# A helical minibinder against a Rhodospirillales phosphatase

The target is a serine/threonine protein phosphatase from Rhodospirillales, or possibly one domain of it.

Target sequence: MATAHSEVFGRLEWARRVWCLGAIHADLARLTGVHDALAARLRPGDRLVYLGNMIGHGPAAVDTIDELLAFRRHFLALPGMEPWDIVHLRGAQEEMWTKLAQLQFAPNPREVLAWMIGQGVGATIRSYGIDPDSGFGHCRDGVLAITRWTARLMQAVHDRPGHDEILSGLRRYATTGPAGLLFVNAGLDTGRPLSEQRDTFWWGSGTGFPAEGPAYGDFRLIVRGFDRAGGGPRLGPHRATVDGGCGFGGKLVAACFEPDGTVADWLEI

Starting sequence of the 71-residue binder: MKLGKRAKKMMEKGMTEEQVEIAALKYVLLKSGVIKDIDDVSDEEVDELLESNDIDDDSEFFFKIFFLMGE

In silico complex, binder last:
């Protein structure tokens, strides 16, 4: 019977505790610091969730992904850990990065590229050794030229061991199950069931996702990794924000929750 | 997200972010061929139509961004 993990969401059933990291935004030094601290704190039965926006804005996207892969190897070497016990969520940065590979299909490719570069994707392109501005000439030259440019980006990712795999394995959300914890990148639309959220996990809804907002369904706590408004980390009765502004001058937050919503540990590096 | 002139004008006219999002999704439905006219669909119908017609993620992304960034 299906004990296999879902490709849409991370299943964290039977977790004793869940560690999660907020948005990293390619800050390799802070990520390394948090990973060093986690190596000393992980216990049997712990799970680990990265809440998306691991890349973007910062200059070290490639090295950040390499560090994520290295720590994944460390985590899986611990006794009793399974591949589904460590989850990487999709955030807006990962979404834009994966959509960039399809730029040739955009109705306005030049404008989309300019927008993505301004949203933090330019640094990711540059980290893979490609001048982000080189894409504008390809956009001018038409669909075939754009396709050659996006193929170059995809090849650069493919040439880095493990990068394709981690990016193809991103989940939209993770949960310990009904009446437990729900982990998302930036928020969700409380007027929709989980199956109908689509891209609201990383783009949010027009009403935002305030820390003092109501419960969502039967979940004890909804944990998000990125607050676009930059309000800093917060704990509310039904929602937690695990985002210290990393990538924008703030710290990287890692928090550990018990399935009942209790905060077991909290790091800001 | 940086919004284009179209979306900024809609908000200057008093539309909420939610109403602008709904308009963008109606544009997705139009460009995907699900509806022939934006006036043929109510705001309440939009999510159901997106789901029941299996609008792929790439189409939704690019048409929505086109609308929101547009002039």
């Amino acid at each position: 019977m299906a004990t296999a993990h879902s490709e849409v969401f991370g299943r964290l059933e039977w977790a004793r505790r869940v560690w999660c990291l907020g948005a990293i935004h390619a800050d390799l030094a802070r990520l390394t610091g948090v990973h060093d601290a986690l190596a000393a704190r992980l216990r049997p039965g712990d799970r680990l969730v990265y809440l998306g926006n691991m890349i973007g804005h910062g200059p070290a996207a490639v090295d950040t992904i390499d560090e994520l892969l290295a720590f994944r190897r460390h985590f899986l070497a611990l006794p009793g850990m399974e591949p589904w016990d460590i989850v990487h969520l999709r955030g807006a940065q990962e979404e834009m990065w994966t959509k960039l590979a399809q730029l040739q299909f955009a109705p306005n490719p030049r404008e989309v590229l300019a927008w993505m570069i301004g949203q933090g994707v330019g640094a990711t392109i540059r980290s893979y050794g490609i001048d982000p501005d080189s894409g504008f000439g390809h956009c001018r030259d038409g669909v075939l030229a754009i396709t050659r440019w996006t193929a170059r980006l995809m090849q650069a990712v493919h040439d880095r061991p493990g990068h394709d795999e981690i990016l193809s394995g991103l989940r939209r959300y993770a949960t310990t199950g009904p009446a437990g914890l729900l982990f998302v990148n930036a928020g969700l639309d409380t007027g929709r069931p989980l199956s109908e959220q689509r891209d609201t996990f990383w783009w949010g809804s027009g009403t935002g996702f305030p820390a003092e907002g109501p419960a969502y369904g039967d979940f004890r706590l909804i944990v998000r990794g990125f607050d676009r408004a930059g309000g800093g980390p917060r704990l509310g009765p039904h929602r937690a924000t695990v985002d210290g502004g990393c990538g924008f001058g703030g710290k990287l937050v890692a928090a550990c929750f018990e399935p009942d919503g209790t905060v077991a540990d909290w790091l800001e590096i | 997200m940086k919004l284009g002139k179209r979306a900024k004008k809609m908000m200057e006219k008093g539309m909420t972010e939610e109403q602008v999002e709904i308009a963008a999704l109606k544009y997705v439905l139009l460009k995907s061929g699900v509806i022939k006219d934006i006036d043929d669909v109510s705001d309440e119908e939009v999510d159901e139509l997106l789901e029941s017609n299996d609008i792929d993620d790439d189409s939704e992304f690019f048409f929505k961004i086109f609308f929101l960034m547009g002039e």

The site on the target has a helical part, which includes Lys99, Val112, Trp115 and Met116, and a set of loops carrying Pro107, Arg192, Arg198, Asp199 and Trp203. The binder meets it mainly through helix 4, with additions from helix 3 and the N-terminus.

All structures and effects on binding described here come from computation, and none from experiment. Each mutant is made from, and compared with, the best design so far, called the reference.

## D47N, L50A and E51Q

The first mutant combines D47N, L50A and E51Q, and the model suggests that it impairs binding. In the reference, the binder's Asp47 forms a salt bridge with target Arg192, Leu50 rests against target Arg198, and Glu51 grazes target Ser195. The mutant cannot be placed reliably, so its contacts are unknown. Removing negative charge and nonpolar surface beside these arginines may both be costly.

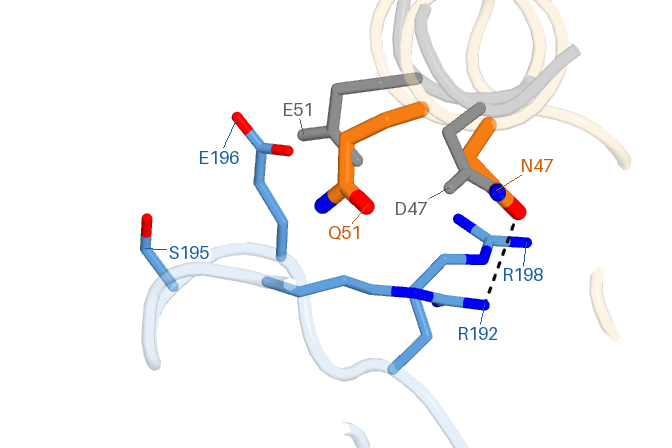
E51Q and D47N near target Arg192, Ser195, Glu196 and Arg198, with old side chains gray, new ones orange and target residues blue. In every panel, a dashed line is a polar contact in that particular model; the text follows the consensus of the predictions, so the two can differ.

## D57E and F61V

The pair D57E and F61V greatly impairs predicted binding. In helix 4, Asp57 pairs with target Arg172, while Phe61 lies against target Glu95, Lys99 and Met116. No dependable pose emerges for the mutant. Glutamate preserves the charge, whereas valine is much smaller than phenylalanine and less suited to a helix, so F61V is the likelier, though unproven, cause.

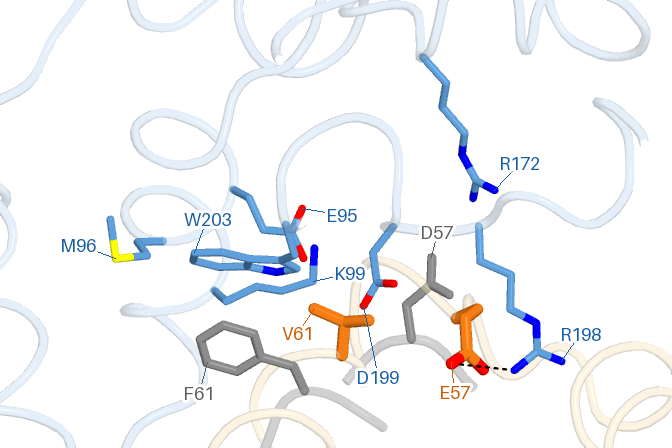
F61V and D57E with target Glu95, Lys99 and Arg172 among the surrounding residues.

## E21R

In the presence of E21R, modeled binding appears diminished. Glu21, in the binder's helix 2, sits near the like-charged Asp199 of the target, so reversing its charge might seem helpful. Yet the mutant's position on the target is uncertain, and the contacts leave the loss unexplained.

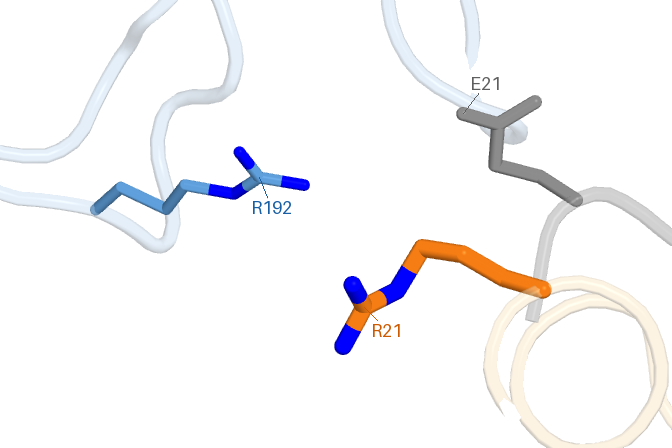
E21R shown with target Arg192.

## D58W and M69N

Introducing D58W and M69N into the binder sharply lowers its predicted affinity. In helix 4, Asp58 makes a salt bridge with target Lys99, and Met69 leans on target Trp115. The mutant has no trustworthy pose. Tryptophan cannot supply the charge, and asparagine is a short, polar partner for an indole ring, so either mutation could be responsible.

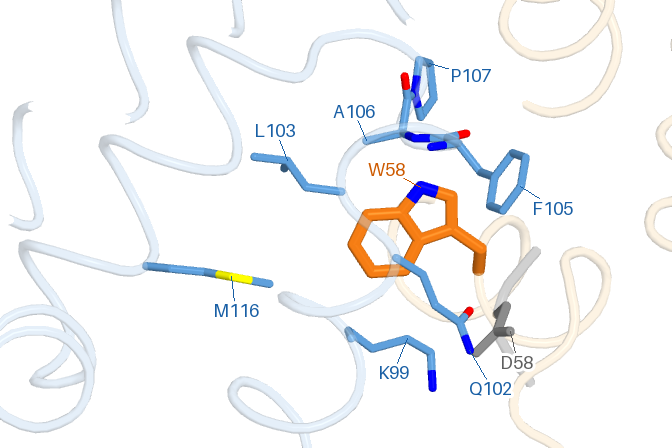
D58W beside target Lys99, Gln102, Leu103 and neighboring residues.

## K64Y

What is modeled next is K64Y, and it appears to impair binding. The binder's Lys64 reaches from helix 4 to form a salt bridge with target Asp199. Although the tyrosine cannot be located with confidence, this single mutation suggests that the charge pair is worth more than an aromatic ring here.

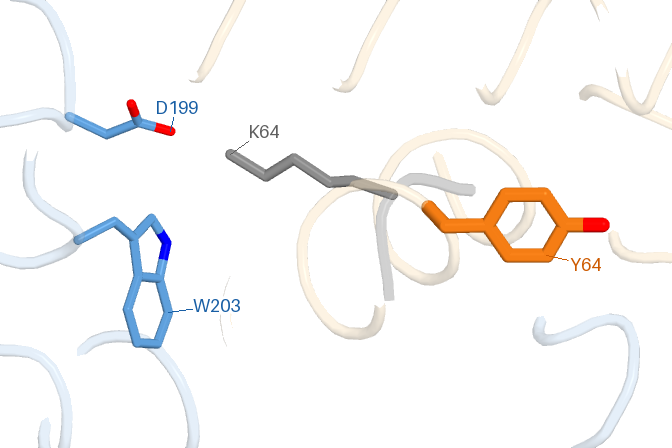
K64Y with target Asp199 and Trp203.

## F63M

F63M is worth a look because it weakens predicted binding. The binder's Phe63 lies against target Pro107, and the mutant's pose is unresolved. Aromatic faces associate well with proline rings, an interaction that flexible methionine may fail to reproduce.

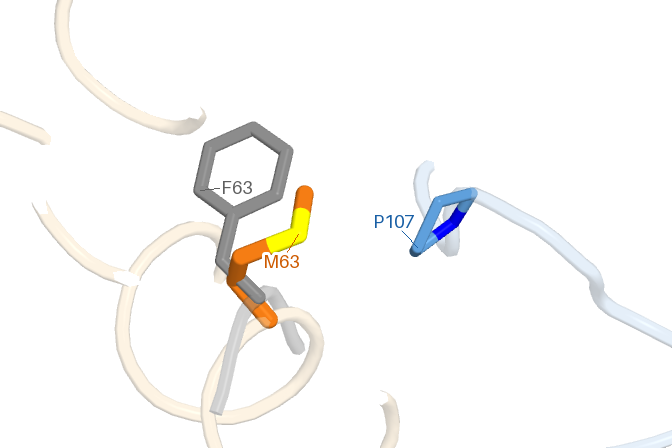
F63M next to target Pro107.

## D47E, F66A and M69L

With D47E, F66A and M69L present, modeled binding appears enhanced. The binder's Glu47 keeps the salt bridge to target Arg192 and, being longer, also lies against that residue. Ala66 retains contact with target Pro107 but gives up the phenylalanine's contact with Asn108. Leu69 touches target Val112 as well as Trp115.

Closer packing at positions 47 and 69 may outweigh the lost ring, although the contributions cannot be separated. All three mutations enter the reference.

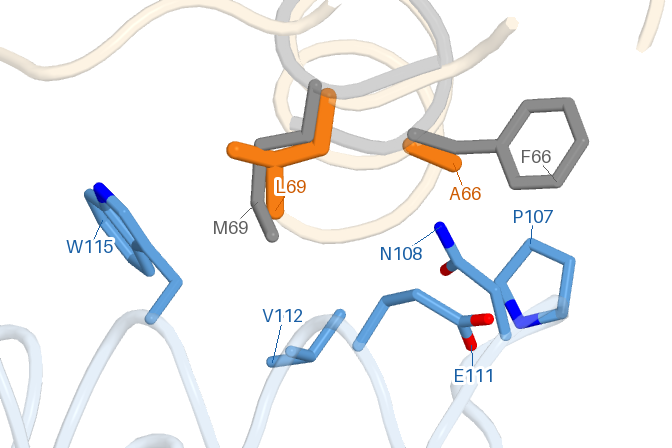
M69L and F66A with target Pro107, Asn108, Glu111, Val112 and Trp115.

## E21R, E60V and F62R

Introducing E21R, E60V and F62R greatly lowers the computed affinity. In this reference, the binder's Glu21 has no steady partner, and Glu60 bridges to target Arg198 while lying near Asp199. Phe62 nestles among target Lys99, Gln102, Leu103, Ala106 and Val112. The model finds no convincing placement for the mutant. Losing a salt bridge and bringing a positive charge to a largely nonpolar patch beside Lys99 are both plausible penalties.

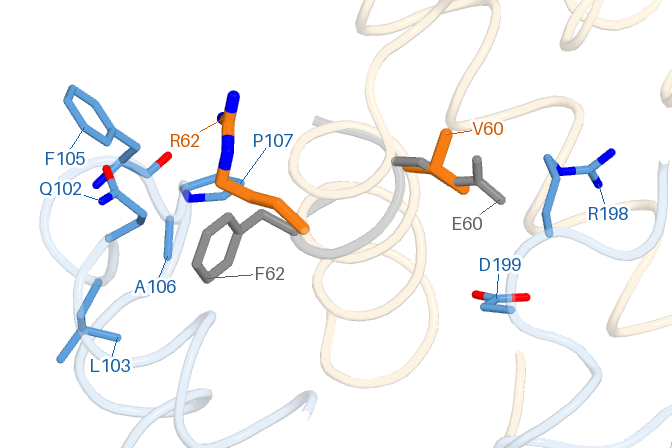
F62R and E60V, laid onto the reference pose, near target Gln102, Leu103, Ala106, Arg198 and Asp199.

## K2I

Here the modeled mutation is K2I, and it appears to enhance binding. Lys2, in the binder's N-terminal loop, only brushes target Trp115 and Gln119. Isoleucine settles against Trp115, probably because a branched hydrocarbon complements the indole better than a charged chain does. The gain comes even though the binder's Met1 loses contact with target Trp203, and K2I is carried forward.

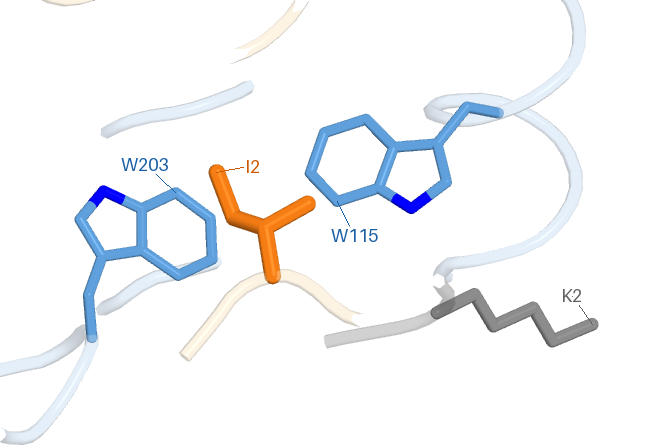
K2I with target Trp115 and Trp203, the old binder laid onto the new pose.

## F61H and F62I

The combination of F61H and F62I hardly moves predicted binding. The pose, however, changes. The binder's Phe61 contacts target Lys99, Met116 and Trp203, whereas His61 meets Trp115. Phe62 contacts target Lys99, Gln102 and Ala106, whereas Ile62 meets Met96, Gln119 and Trp203. The tie thus reflects a different arrangement and does not show that these residues are interchangeable in the original one. The reference keeps both phenylalanines.

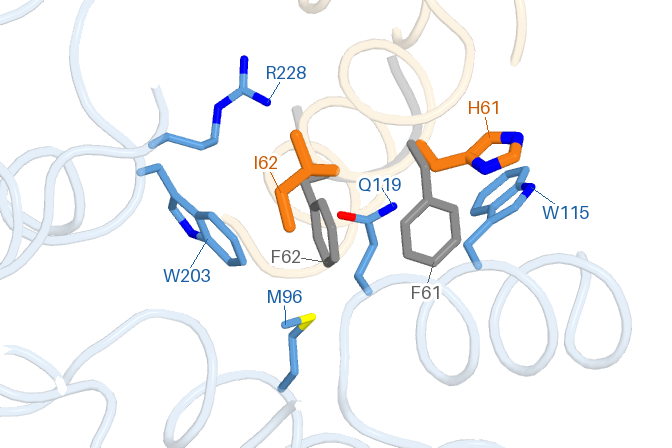
F62I and F61H with target Met96, Trp115, Gln119 and Trp203, the old binder laid onto the new pose.

## L69Q

In the presence of L69Q, binding appears diminished in the model. The binder's Leu69 spans target Glu111, Val112 and Trp115, but glutamine keeps only Trp115. Elsewhere in the binder, Phe62 gains contact with target Val112, Phe61 loses target Trp203, and Glu21 approaches the like charge of target Asp199. A polar amide seems a poorer fit for this mostly hydrophobic spot.

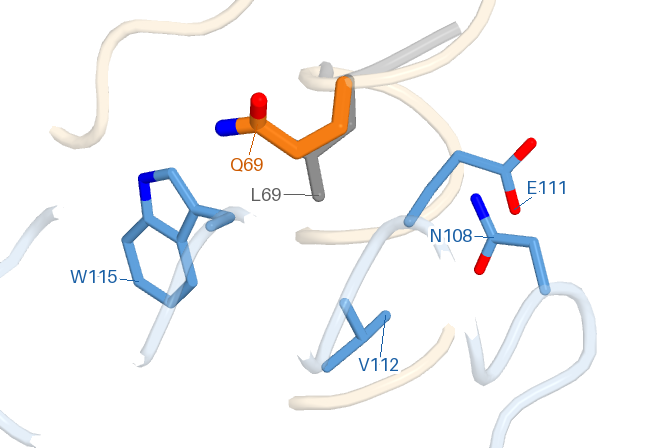
L69Q with target Asn108, Glu111, Val112 and Trp115.

## L69F

Introducing L69F lowers the binder's expected affinity. Like glutamine, phenylalanine touches target Trp115 but loses Glu111 and Val112. Hydrophobicity alone therefore seems insufficient, and leucine's compact, branched shape may be what lets it reach across the patch.

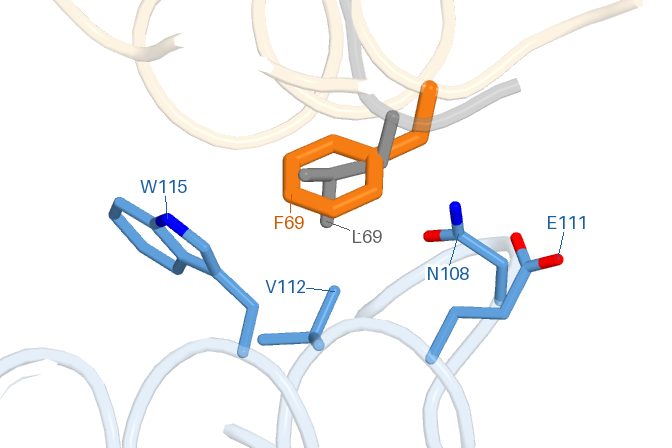
L69F with target Asn108, Glu111, Val112 and Trp115.

## F62M, F63M and A66E

This mutant carries F62M, F63M and A66E, and the model indicates severely impaired binding. In the reference, Phe62 rests on target Lys99, Gln102 and Ala106, while Phe63 and Ala66 lightly touch target Pro107, with Ala66 also grazing Asn108. The mutant's docking is indeterminate. F63M was unfavorable alone in the starting design, and removing another ring while adding a charge near the proline may compound that loss.

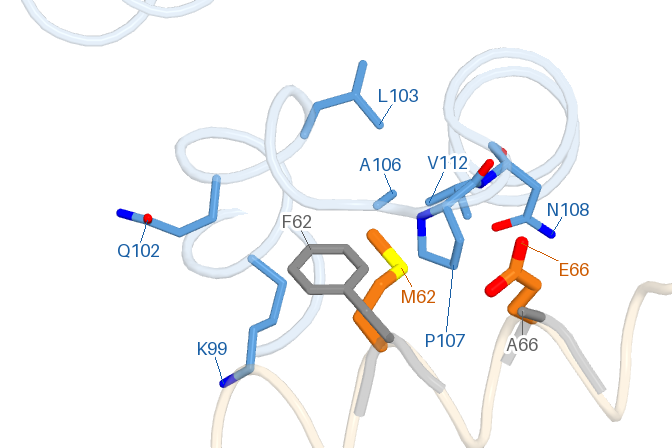
F62M and A66E, laid onto the reference pose, near target Lys99, Gln102, Ala106, Pro107 and Asn108.

## I2E, E18Q and F62E

Together, I2E, E18Q and F62E greatly impair predicted binding. The binder's Ile2 covers target Trp115, Glu18 in helix 2 touches target Gly206, and Phe62 occupies its patch by target Ala106. No reliable complex results. Exchanging hydrophobic anchors for carboxylates, which are costly to strip of water, is a reasonable explanation, but no single mutation can be blamed.

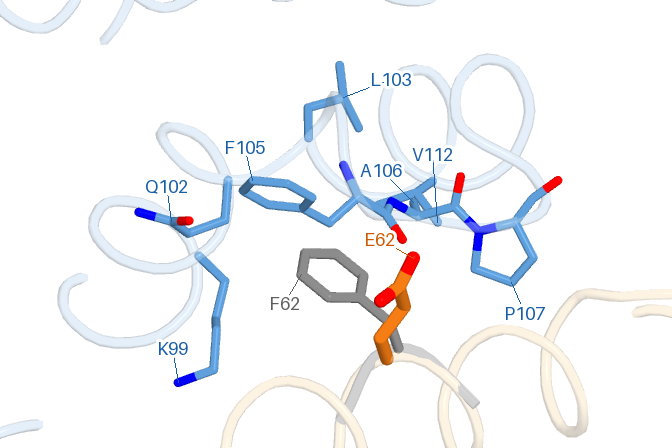
F62E, laid onto the reference pose, among target Lys99, Gln102, Leu103, Ala106 and Val112.

## L50F

With L50F in place, computed binding appears enhanced. By now the binder's Leu50, in helix 3, only skims target Arg198, whereas phenylalanine makes firm contact with it. An aromatic ring offers a broad surface to arginine's chain and flat guanidinium group, which may account for the gain. Phe50 joins the reference.

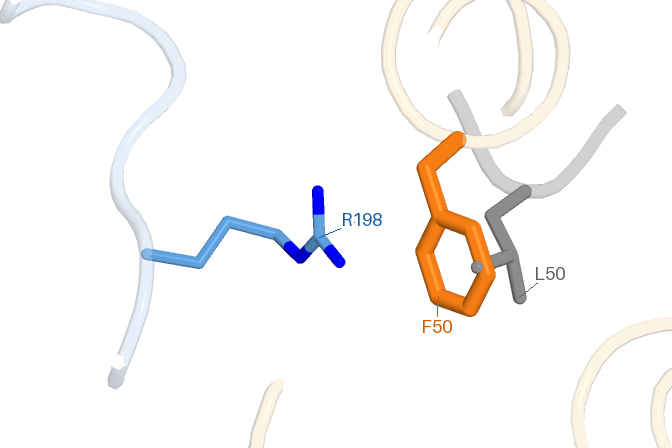
L50F against target Arg198.

## E18L and E21R

Introducing E18L and E21R raises the predicted affinity. Where the binder's Glu18 touches target Gly206, Leu18 contacts both Gly206 and Thr207 and forms a backbone-to-backbone hydrogen bond with Gly206. Glu21 has no stable contact, while Arg21 lies against target Ser205, albeit near the like-charged Arg198. The binder's Glu51 also gains a salt bridge to target Arg198, and Met1 loses a backbone hydrogen bond to target Arg228.

Helix 2 seems to fit this loop more closely, and both mutations are kept. Since E21R alone was unfavorable in the starting design, it may depend on its new context, or E18L may carry the pair.

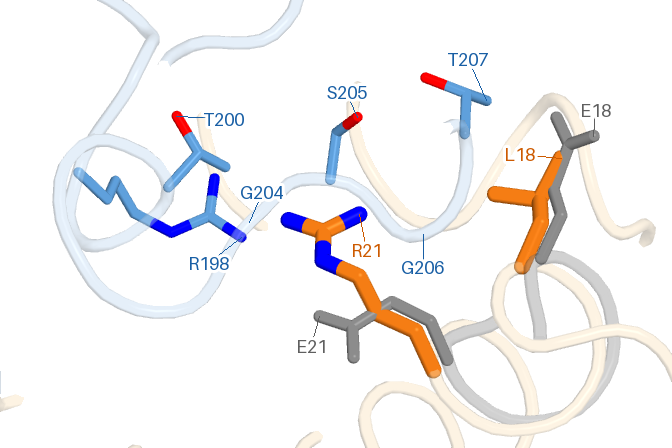
E21R and E18L with target Arg198, Ser205, Gly206 and Thr207.

## The resulting design

The best design overall carries K2I, E18L, E21R, D47E, L50F, F66A and M69L. It is predicted to bind far better than the starting design, with a confidently modeled interface.

Final sequence: MILGKRAKKMMEKGMTELQVRIAALKYVLLKSGVIKDIDDVSDEEVEELFESNDIDDDSEFFFKIAFLLGE

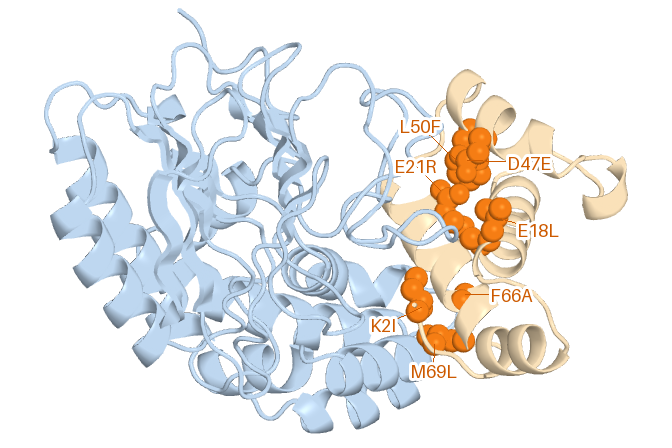
The whole final complex, with the target pale blue, the binder pale orange and side chains that differ from the start as orange spheres.

## What the target wants from a binder

The predictions favor a hydrophobic face on helix 4. The binder's Phe61 and Phe62 flank target Lys99, and Phe63 meets target Pro107, where a small Ala66 is tolerated. Target Trp115 is best served by branched aliphatic residues, namely the binder's Ile2, Ile65 and Leu69.

Around this core, the models favor complementary charges: binder Asp57 and Asp58 for target Lys99, Glu47 for target Arg192, Glu51 and Glu60 for target Arg198, Glu17 for target Arg228, and Lys64 for target Asp199. An aromatic residue at binder position 50 suits target Arg198, and Leu18 with Arg21 is favored as a pair against the target loop from Ser205 to Thr207.

The clearest substitutions to avoid in the binder are methionine at 63, tyrosine at 64, and glutamine or phenylalanine at 69. Charges at positions 2, 62 and 66, and removal of the acidic residues facing the target's lysine and arginines, also look unfavorable, though most of that evidence comes from combined mutations.